The site on this C1q domain-containing protein from Vibrio posed a problem of mixed chemistry: aliphatic and aromatic side chains on its strands and loops lay among serines and charged residues. An antibody Fv had to cover the nonpolar surface while accommodating these polar neighbours. All structures and binding effects described here were inferred by computation, not observed experimentally.

Target sequence: MLTSFQSFAAPGWSGKSKISSIYALNETQALVKLASFRNPHNCEVNSSGDIILNPLTNKTWFTILLSAHMAGKEVDIWVNASCDKTHWVGPTFATIGHVRIF

Starting Fv: VH: EVQLVESGGGLVQPGGSLRLSCAASGFTLSDYFIHWVRQAPGKGLEWVAVIKIFFGWTAYADSVKGRFTISADTSKNTAYLQMNSLRAEDTAVYYCARPGSPYEQYLAYWGQGTLVTVSS VL: DIQMTQSPSSLSASVGDRVTITCRASQDINKALAWYQQKPGKAPKLLIYSASSLQSGVPSRFSGSGSGTDFTLTISSLQPEDFATYYCQQLYKRPLTFGQGTKVEIK

Here is the predicted structure of the unmutated complex.
């Protein structure tokens, strides 16, 4: 569905949430699904809590997220105003910046 | 064994509606991209739509946007294509298809197709 | 949209011939290309993915090559079961467009 208005949100924190899944697609792409997040940016995936990062170049953030998921802890993720895709024709996802674990 | 079985095709008048089903077996529907591809009689293949339930995401060819809706019922392991405001140029065999893996797009598994005829 | 143009649109060949079918993309699609075979009354069958990777169960006489805009499907020694229509498809950008098809007929 195309909307009649453009939505552009500044980068910002997702809000505290537990992680419901981590899906490593390859060495450079992983999807982190937040249980209680809906992407405010105009990326193609906006109805699930999926956010993308490169675990190879962002090992510290990935390590924190994986640890939080295994421990059942809440995280807060800085969501960038940019979109990346998972592969050739896959949908686009909001990208990750900073990570906090509680 | 992976199987896809389309159903729901038939004859319909222009402006009418029809819902196609794609019953999946041998895999969990929500794990994969599920595509609809159509082929008008004597013509080539045309990509129509895709769904990935795990992401809550769909996409459509421009020729069908606003008229067709792809959806799924995970409890029945079945995808659907709701076709509204049908036109003569929508006449085709409709295939559902699945990639070889959850994040590939290369269509390794196909159903046998179901014929939709839009005729006045 | 990315247009995919196949050449030739049809060809006649004998068993044992080397057959070459080309597919040209209207813009750079890297290696995001698949080849399908379709026989009358049947669904398409995936032959080649990622431009050059052979799908499981496909005979080694089929090969694919190319990158960017120009791609080739080759059948090294045509067999009776290879008479069919062949389609390329780009998987770089939605809509995931197909070529118009190449019909391979018995001479």
């Amino acid at each position: 569905m195309l909307t009649s208005f453009q939505s552009f949100a500044a980068p910002g924190w997702s809000g505290k949430s537990k992680i419901s899944s981590i899906y490593a697609l390859n060495e450079t792409q992983a999807l982190v699904k937040l249980a209680s997040f809906r992407n405010p940016h105009n990326c193609e995936v906006n109805s699930s809590g999926d956010i993308i990062l490169n675990p190879l170049t962002n090992k510290t953030w990935f390590t924190i997220l994986l640890s939080a998921h295994m421990a059942g802890k809440e995280v807060d993720i800085w969501v960038n105003a940019s979109c990346d895709k998972t592969h050739w024709v896959g949908p686009t996802f909001a990208t990750i910046g900073h990570v906090r674990i509680f | 064994e992976v199987q896809l079985v389309e159903s729901g095709g038939g004859l319909v008048q222009p402006g009418g509606s029809l819902r196609l089903s794609c019953a999946a077996s041998g895999f969990t529907l929500s794990d994969y991209f599920i595509h609809w591809v159509r082929q008008a009689p004597g013509k080539g293949l045309e990509w129509v739509a895709v769904i990935k339930i795990f992401f809550g995401w769909t996409a459509y060819a421009d020729s069908v946007k606003g008229r067709f809706t792809i959806s799924a019922d995970t409890s029945k392991n079945t995808a659907y294509l709701q076709m509204n405001s049908l036109r003569a140029e929508d006449t085709a065999v409709y295939y559902c298809a699945r990639p070889g893996s959850p994040y590939e797009q290369y269509l390794a598994y196909w159903g046998q197709g179901t014929l939709v005829t839009v005729s006045s | 949209d990315i247009q995919m143009t196949q050449s030739p649109s049809s060809l006649s060949a004998s068993v044992g011939d080397r057959v070459t079918i080309t597919c040209r993309a209207s813009q750079d699609i890297n290696k995001a290309l698949a080849w399908y075979q379709q026989k009358p009354g049947k669904a398409p069958k995936l032959l080649i993915y990622s431009a050059s990777s052979l799908q499981s169960g496909v005979p080694s006489r089929f090969s694919g090559s190319g990158s960017g805009t120009d791609f080739t499907l080759t059948i090294s020694s045509l067999q009776p079961e290879d008479f069919a229509t062949y389609y390329c498809q780009q998987l770089y950008k939605r809509p995931l467009t197909f070529g118009q098809g190449t019909k391979v007929e018995i001479k």

Numbering is sequential along each chain, not by an antibody scheme. Binder residues are marked VH or VL, and unmarked residues belong to the target.

In the starting model, VH Phe55 rested against Leu31, Val45, Asp50, Pro91 and Phe93, while VH Phe33 and VH Trp57 also met Pro91. VL Asn30, VL Ala32 and VL Tyr92 gathered around Trp88, and VL Arg94 formed a salt bridge with Glu44. This design was the first lead, and each variant was built on and compared with the current lead.

Variant 1 combined VH F54R and F55M with VL L91F and Y92W, and its predicted binding was far weaker. In CDR-H2, VH Arg54 kept the backbone hydrogen bond to Lys33 but lost the packing against it, and VH Met55 no longer reached Leu31 or Asp50. In CDR-L3, VL Trp92 only grazed Trp88, and VL position 91 remained peripheral. Loss of aromatic packing was a plausible cause, though no single change could be blamed.

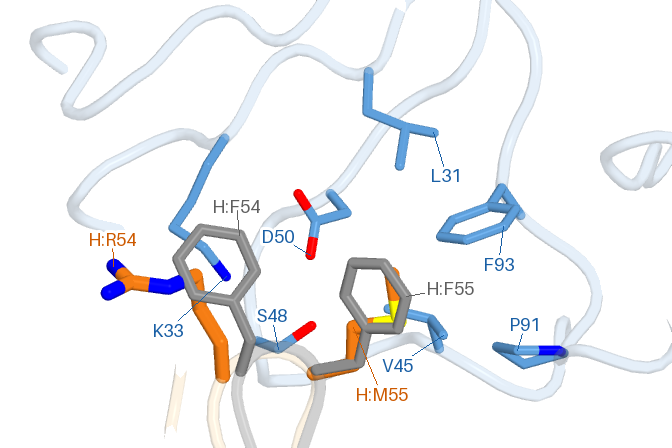
VH F55M and F54R are shown near Leu31, Lys33, Val45 and Phe93, with old side chains gray, new ones orange and target residues blue. Only one of the repeated predictions is pictured each time, with dashes for its possible hydrogen bonds; the text counts only contacts that most of the models share.

Variant 2, VH I53E in CDR-H2, was predicted to be neutral. Neither side chain made a persistent contact with the target, which probably explained why a new charge was tolerated. The starting design remained the lead.

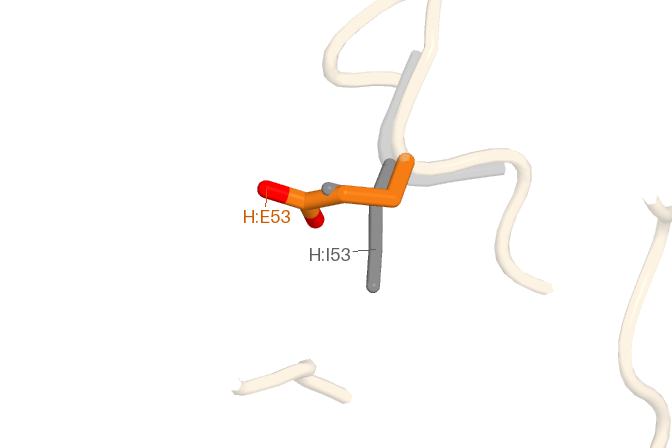
VH I53E is shown, with no target residue close enough to draw.

Variant 3 carried VH F54Y and Y103L with VL A32P and L91F, and it outperformed the current lead in silico. VH Tyr54 retained the Lys33 contacts, added a hydrogen bond to Ser21 and leaned on Tyr23. In CDR-H3, VH Leu103 kept Tyr23 and Leu25 but gave up Leu31. VL Pro32 in CDR-L1 stayed against Trp88, and VL Phe91 now met His87. Hydrogen bonds also appeared from VH Glu104 to His87 and from VH Gln105 to the Gly90 backbone. Better polar pairing may have helped, but the contributions could not be separated. All four changes were carried forward.

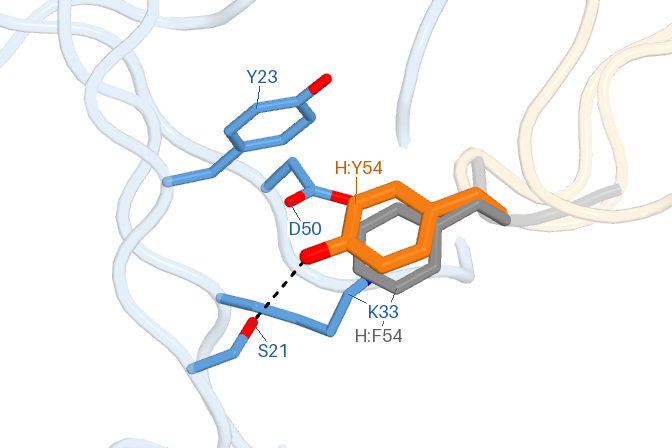
VH F54Y is shown with Ser21, Tyr23, Lys33 and Asp50.

For variant 4, comprising VH F33M, F55N, G56N and L103F, the predicted effect was negative. VH Asn55 and VH Asn56 formed hydrogen bonds to Asp50 and Ser47, respectively, but the former lost the phenyl ring's contacts with Leu31 and Pro91. VH Met33 in CDR-H1 moved from Pro91 to His87, and VH Phe103 left Tyr23 and Leu25 for a backbone hydrogen bond to His87. The bonds made by VH Glu104 and VH Gln105 disappeared. The new polar contacts apparently did not repay these losses.

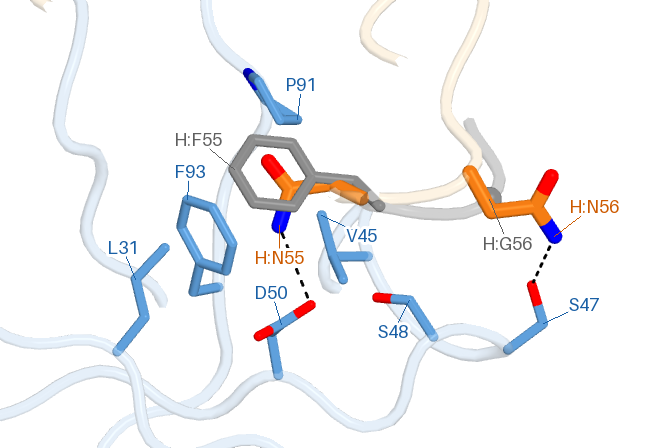
VH F55N and G56N are shown with Leu31, Ser47, Asp50 and Pro91.

Variant 5, with VL N30P, F91K, K93R and R94G, was predicted to be strongly deleterious. VL Gly94 could supply neither the arginine's salt bridge to Glu44 nor its hydrogen bond to the Val89 backbone, and VL Lys91 lost the contact with His87. VL Pro30 still met Trp88, while VL position 93 had little contact to lose. Removal of VL Arg94 was the likeliest cause, although it was not tested alone.

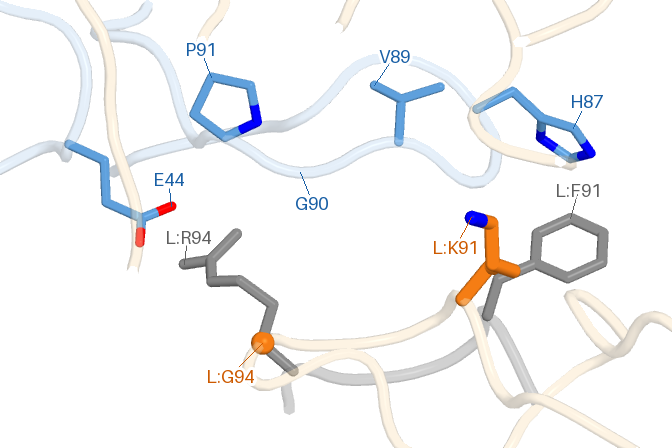
VL R94G and F91K are shown with Glu44, His87 and Val89.

Variant 6, VH L103S, left predicted binding about the same and was not retained. The serine gave up packing on Tyr23 and Leu25 and bonded to His87 through its backbone. VH Glu104 and VH Gln105 lost their hydrogen bonds, whereas VH Phe33 and VH Phe55 reached Trp88 and VH Trp57 reached Gly90. These gains and losses may have cancelled.

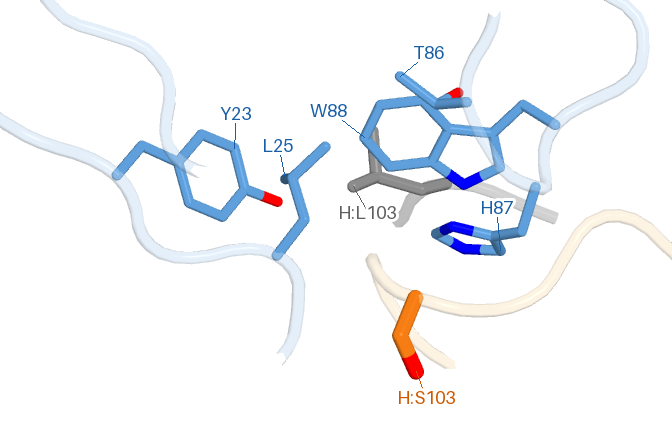
VH L103S is shown with Tyr23, Leu25, His87 and Trp88.

Variant 7 paired VH Y54T with F55Y and underperformed in silico. VH Thr54 preserved only the backbone hydrogen bond to Lys33. VH Tyr55 kept its nonpolar partners but lost the Asp50 contact and a backbone hydrogen bond that the current lead made to Ser48. Either change could have contributed.

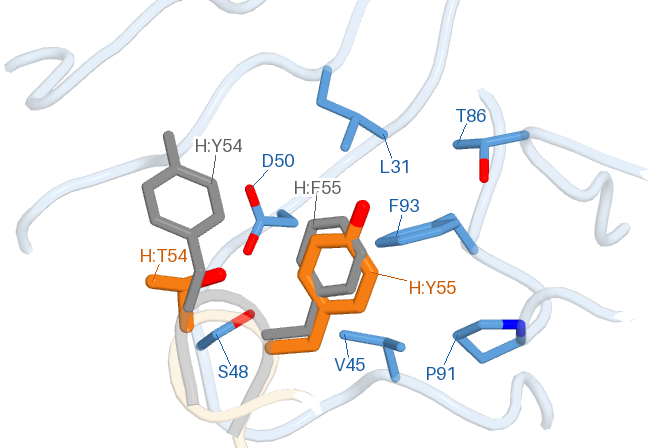
VH F55Y and Y54T are shown with Leu31, Ser48, Asp50 and Phe93.

In variant 8, VH Q105N and VL Y92I together weakened predicted binding. VH Asn105, one methylene shorter than glutamine, still touched Val89 but no longer bonded to Gly90. VL Ile92 did not replace the ring that had lain against Trp88. VL Asn30 also left Trp88, and VH Glu104 and VL Phe91 left His87, suggesting a looser hold on this target loop despite new packing on Gly90.

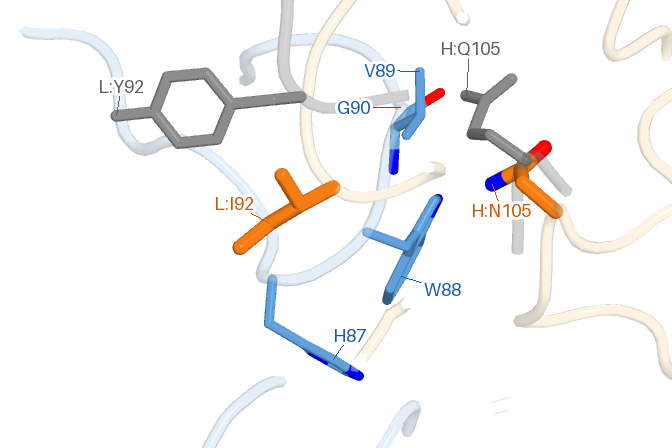
VH Q105N and VL Y92I are shown with His87, Trp88, Val89 and Gly90.

Variant 9 introduced VH F33V, F55V and W57V with VL R94I, and the predicted effect was strongly negative. No reliable binding arrangement emerged, so its contacts could not be assigned. The changes removed the rings around Pro91 and the charged partner of Glu44, and short branched side chains presumably could not substitute for them.

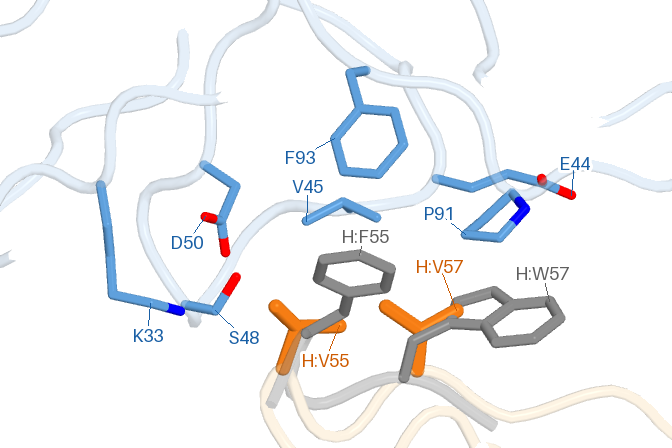
VH F55V and W57V are shown with the variant laid onto the earlier design's pose, near Glu44, Val45, Pro91 and Phe93.

Variant 10 contained VH F55Y alone, which was predicted to be deleterious. The tyrosine kept most of the phenylalanine's contacts, lost Asp50, and gained packing and a hydrogen bond with His87. Meanwhile, His87 gained contact with VH Phe33 but parted from VH Glu104 and VL Phe91. Both variants containing VH Tyr55 lost the Asp50 contact, suggesting that even an added hydroxyl disturbed the fit of this ring.

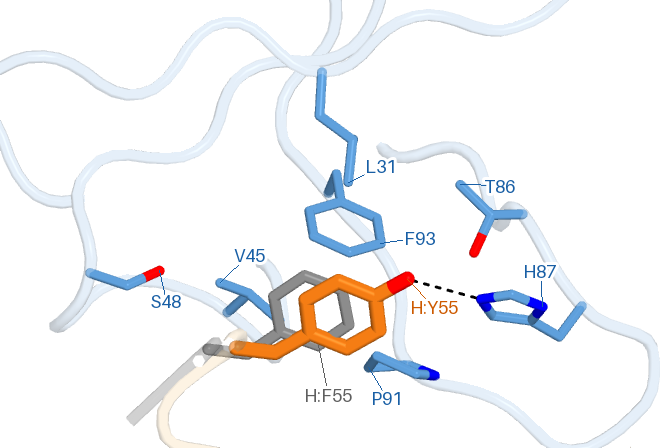
VH F55Y is shown with Leu31, Val45, His87, Pro91 and Phe93.

Variant 11, VH Y54D, performed on a par with the current lead in silico and was not adopted. Aspartate kept the backbone hydrogen bond to Lys33 but lost the side-chain contacts with Ser21, Tyr23 and Lys33, and the bond from VH Phe55 to Ser48 also lapsed. The tyrosine's contacts thus seemed dispensable. Attraction to Lys33 might have compensated, although no salt bridge was modelled.

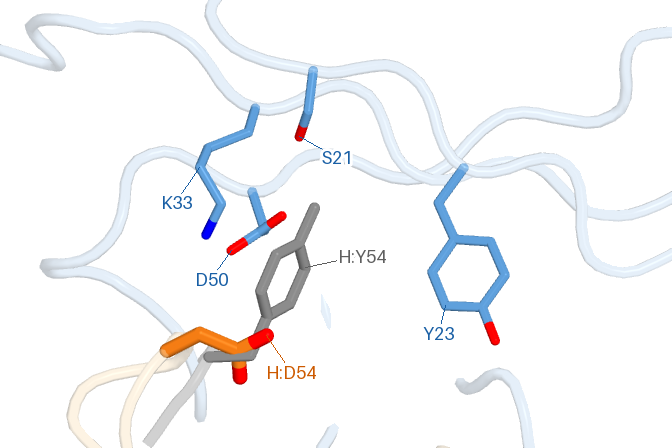
VH Y54D is shown with Ser21, Tyr23, Lys33 and Asp50.

With VH W57L in CDR-H2, variant 12 had far weaker predicted binding. Leucine still touched Glu44 and Pro91, so the local contacts did not explain the size of the effect. Elsewhere, VH Phe55 lost its bond to Ser48, VH Gln105 lost its bond to Gly90, and VL Phe91 left His87. The broad indole may have supported the geometry of the wider interface.

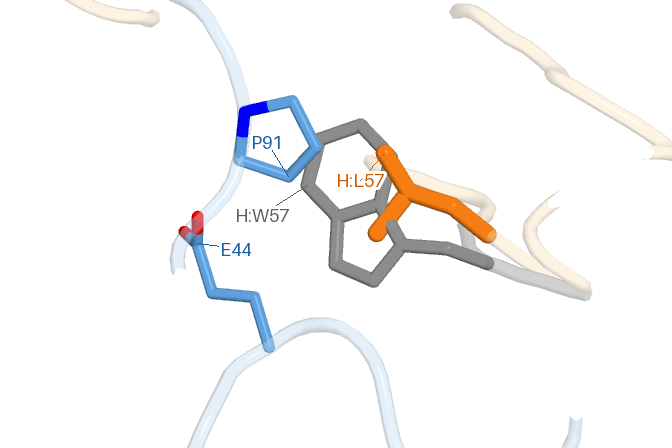
VH W57L is shown with Glu44 and Pro91.

Variant 13 combined VH S30R and G56E and was predicted to be beneficial. Where glycine had only skimmed Ser47 and Ser48, VH Glu56 packed against both and formed a hydrogen bond with Ser47, consistent with a carboxylate's strength as an acceptor. In CDR-H1, VH Arg30 replaced a serine without persistent contacts and placed a positive charge near Lys33, which would not ordinarily help. The glutamate was the more plausible contributor, and both changes entered the current lead.

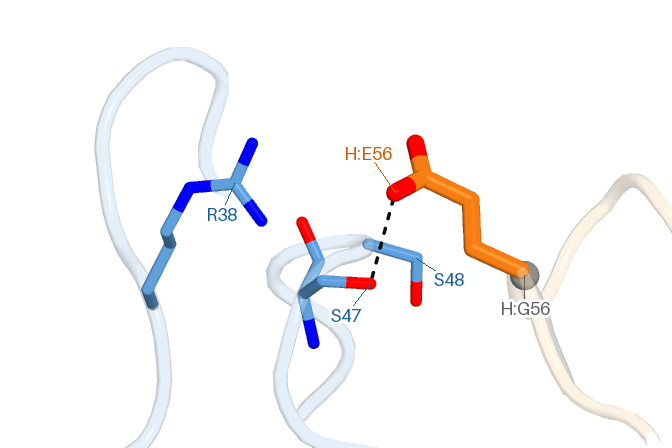
VH G56E is shown with Arg38, Ser47 and Ser48.

Variant 14, bearing VH E104H with VL N30I, P32Y and R94T, underperformed by a wide margin in silico. VL Thr94 lost the links to Glu44 and Val89, VL Ile30 left Trp88, and VL Tyr32 merely brushed it. VH Glu104 had no stable contact in the current lead, and histidine added little. The Fv also shifted on the target, plausibly because several VL contacts failed together.

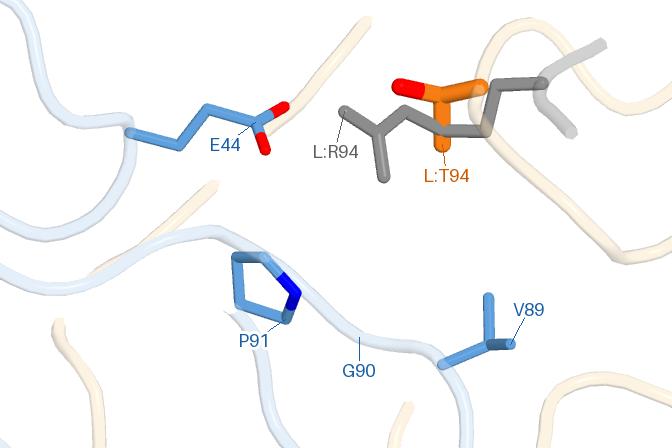
VL R94T is shown with Glu44, Val89, Gly90 and Pro91.

Variant 15 made the changes VL P32T and Y92S, with a negative predicted effect. Both original rings had rested against Trp88, and neither small polar replacement did. As in variant 8, uncovering the target's indole appeared costly.

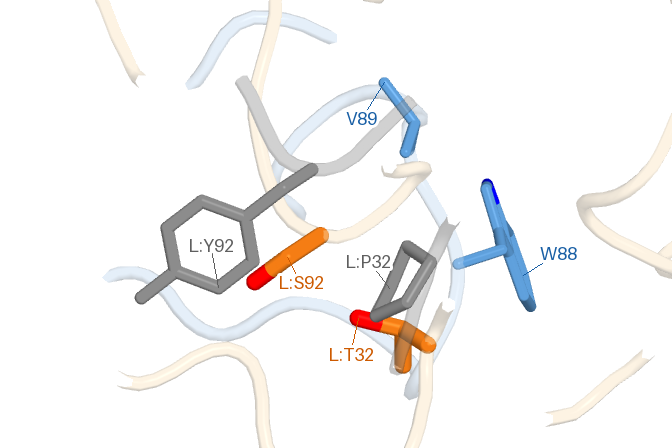
VL Y92S and P32T are shown with Trp88 and Val89.

Variant 16 paired VH F33L with VL P32L, and predicted binding was weaker. VL Leu32 maintained contact with Trp88, but VH Leu33 did not reach Pro91, and VH Trp57 lost its packing on Glu44. New contacts from VL Phe91 to Val89 and from VL Arg94 to the Gly90 backbone apparently did not compensate.

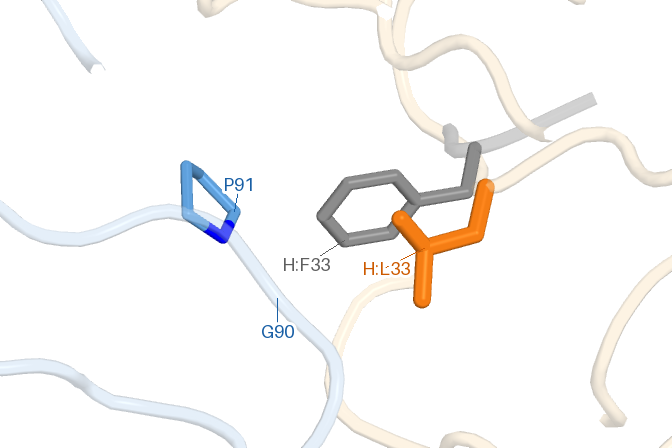
VH F33L is shown with Gly90 and Pro91.

Variant 17, the reversion VH E56G, underperformed in silico. The hydrogen bond to Ser47 vanished, and only glancing contact with Ser47 and Ser48 remained. Because VH Arg30 was unchanged, this comparison isolated a favorable predicted contribution from VH Glu56, which was kept.

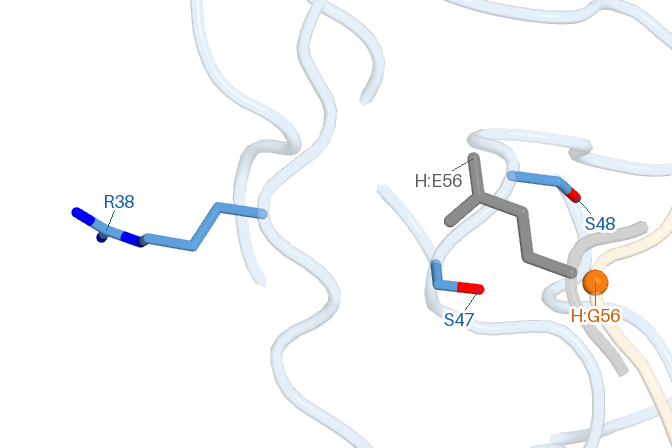
VH E56G is shown with Arg38, Ser47 and Ser48.

Variant 18, VH P99G at the base of CDR-H3, gave stronger predicted binding and became the lead. Neither residue made a lasting contact with the target, so the contacts offered no explanation. Replacing a constrained proline with glycine may have let the loop settle more favorably.

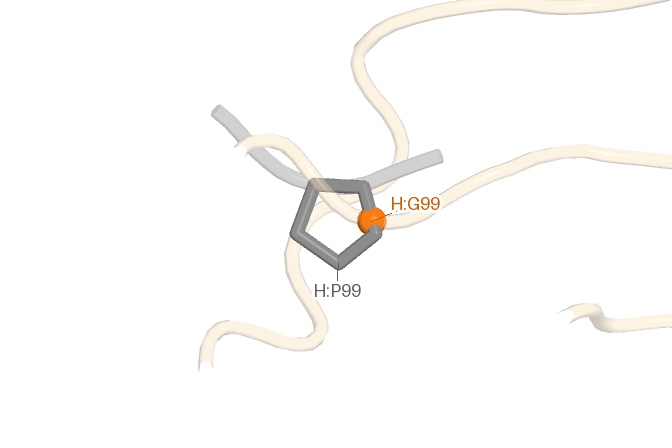
VH P99G is shown, with no target residue close enough to draw.

Variant 18 was the best design overall and far outperformed the starting Fv in silico. It carried VH S30R, F54Y, G56E, P99G and Y103L with VL A32P and L91F.

Final Fv: VH: EVQLVESGGGLVQPGGSLRLSCAASGFTLRDYFIHWVRQAPGKGLEWVAVIKIYFEWTAYADSVKGRFTISADTSKNTAYLQMNSLRAEDTAVYYCARGGSPLEQYLAYWGQGTLVTVSS VL: DIQMTQSPSSLSASVGDRVTITCRASQDINKPLAWYQQKPGKAPKLLIYSASSLQSGVPSRFSGSGSGTDFTLTISSLQPEDFATYYCQQFYKRPLTFGQGTKVEIK

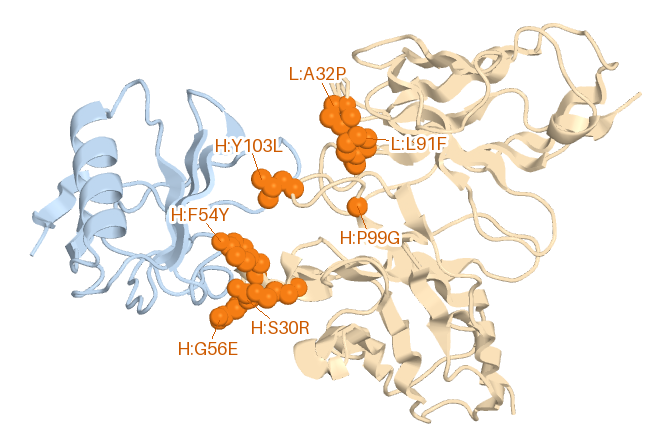
The final complex is shown with the target pale blue, the binder pale orange and side chains differing from the start as orange spheres.

Overall, the predictions favored an aromatic core around Pro91: phenylalanine at VH 55, also covering Leu31, Val45 and Phe93, and tryptophan at VH 57. Beside these, they favored glutamate at VH 56 to engage Ser47 and Ser48. Single changes supported each of these choices, as well as glycine over proline at VH 99. Evidence from combined changes also pointed to phenylalanine at VH 33, arginine at VL 94 for Glu44 and the Val89 backbone, tyrosine at VL 92 and a compact nonpolar residue at VL 32 against Trp88, and glutamine at VH 105 to reach Gly90. The models were more permissive at VH 53, 54 and 103, which tolerated glutamate, aspartate and serine, respectively. They disfavored shrinking the core rings, exposing Trp88, removing VL Arg94, and adding polarity at VH 55, even when that created a new hydrogen bond.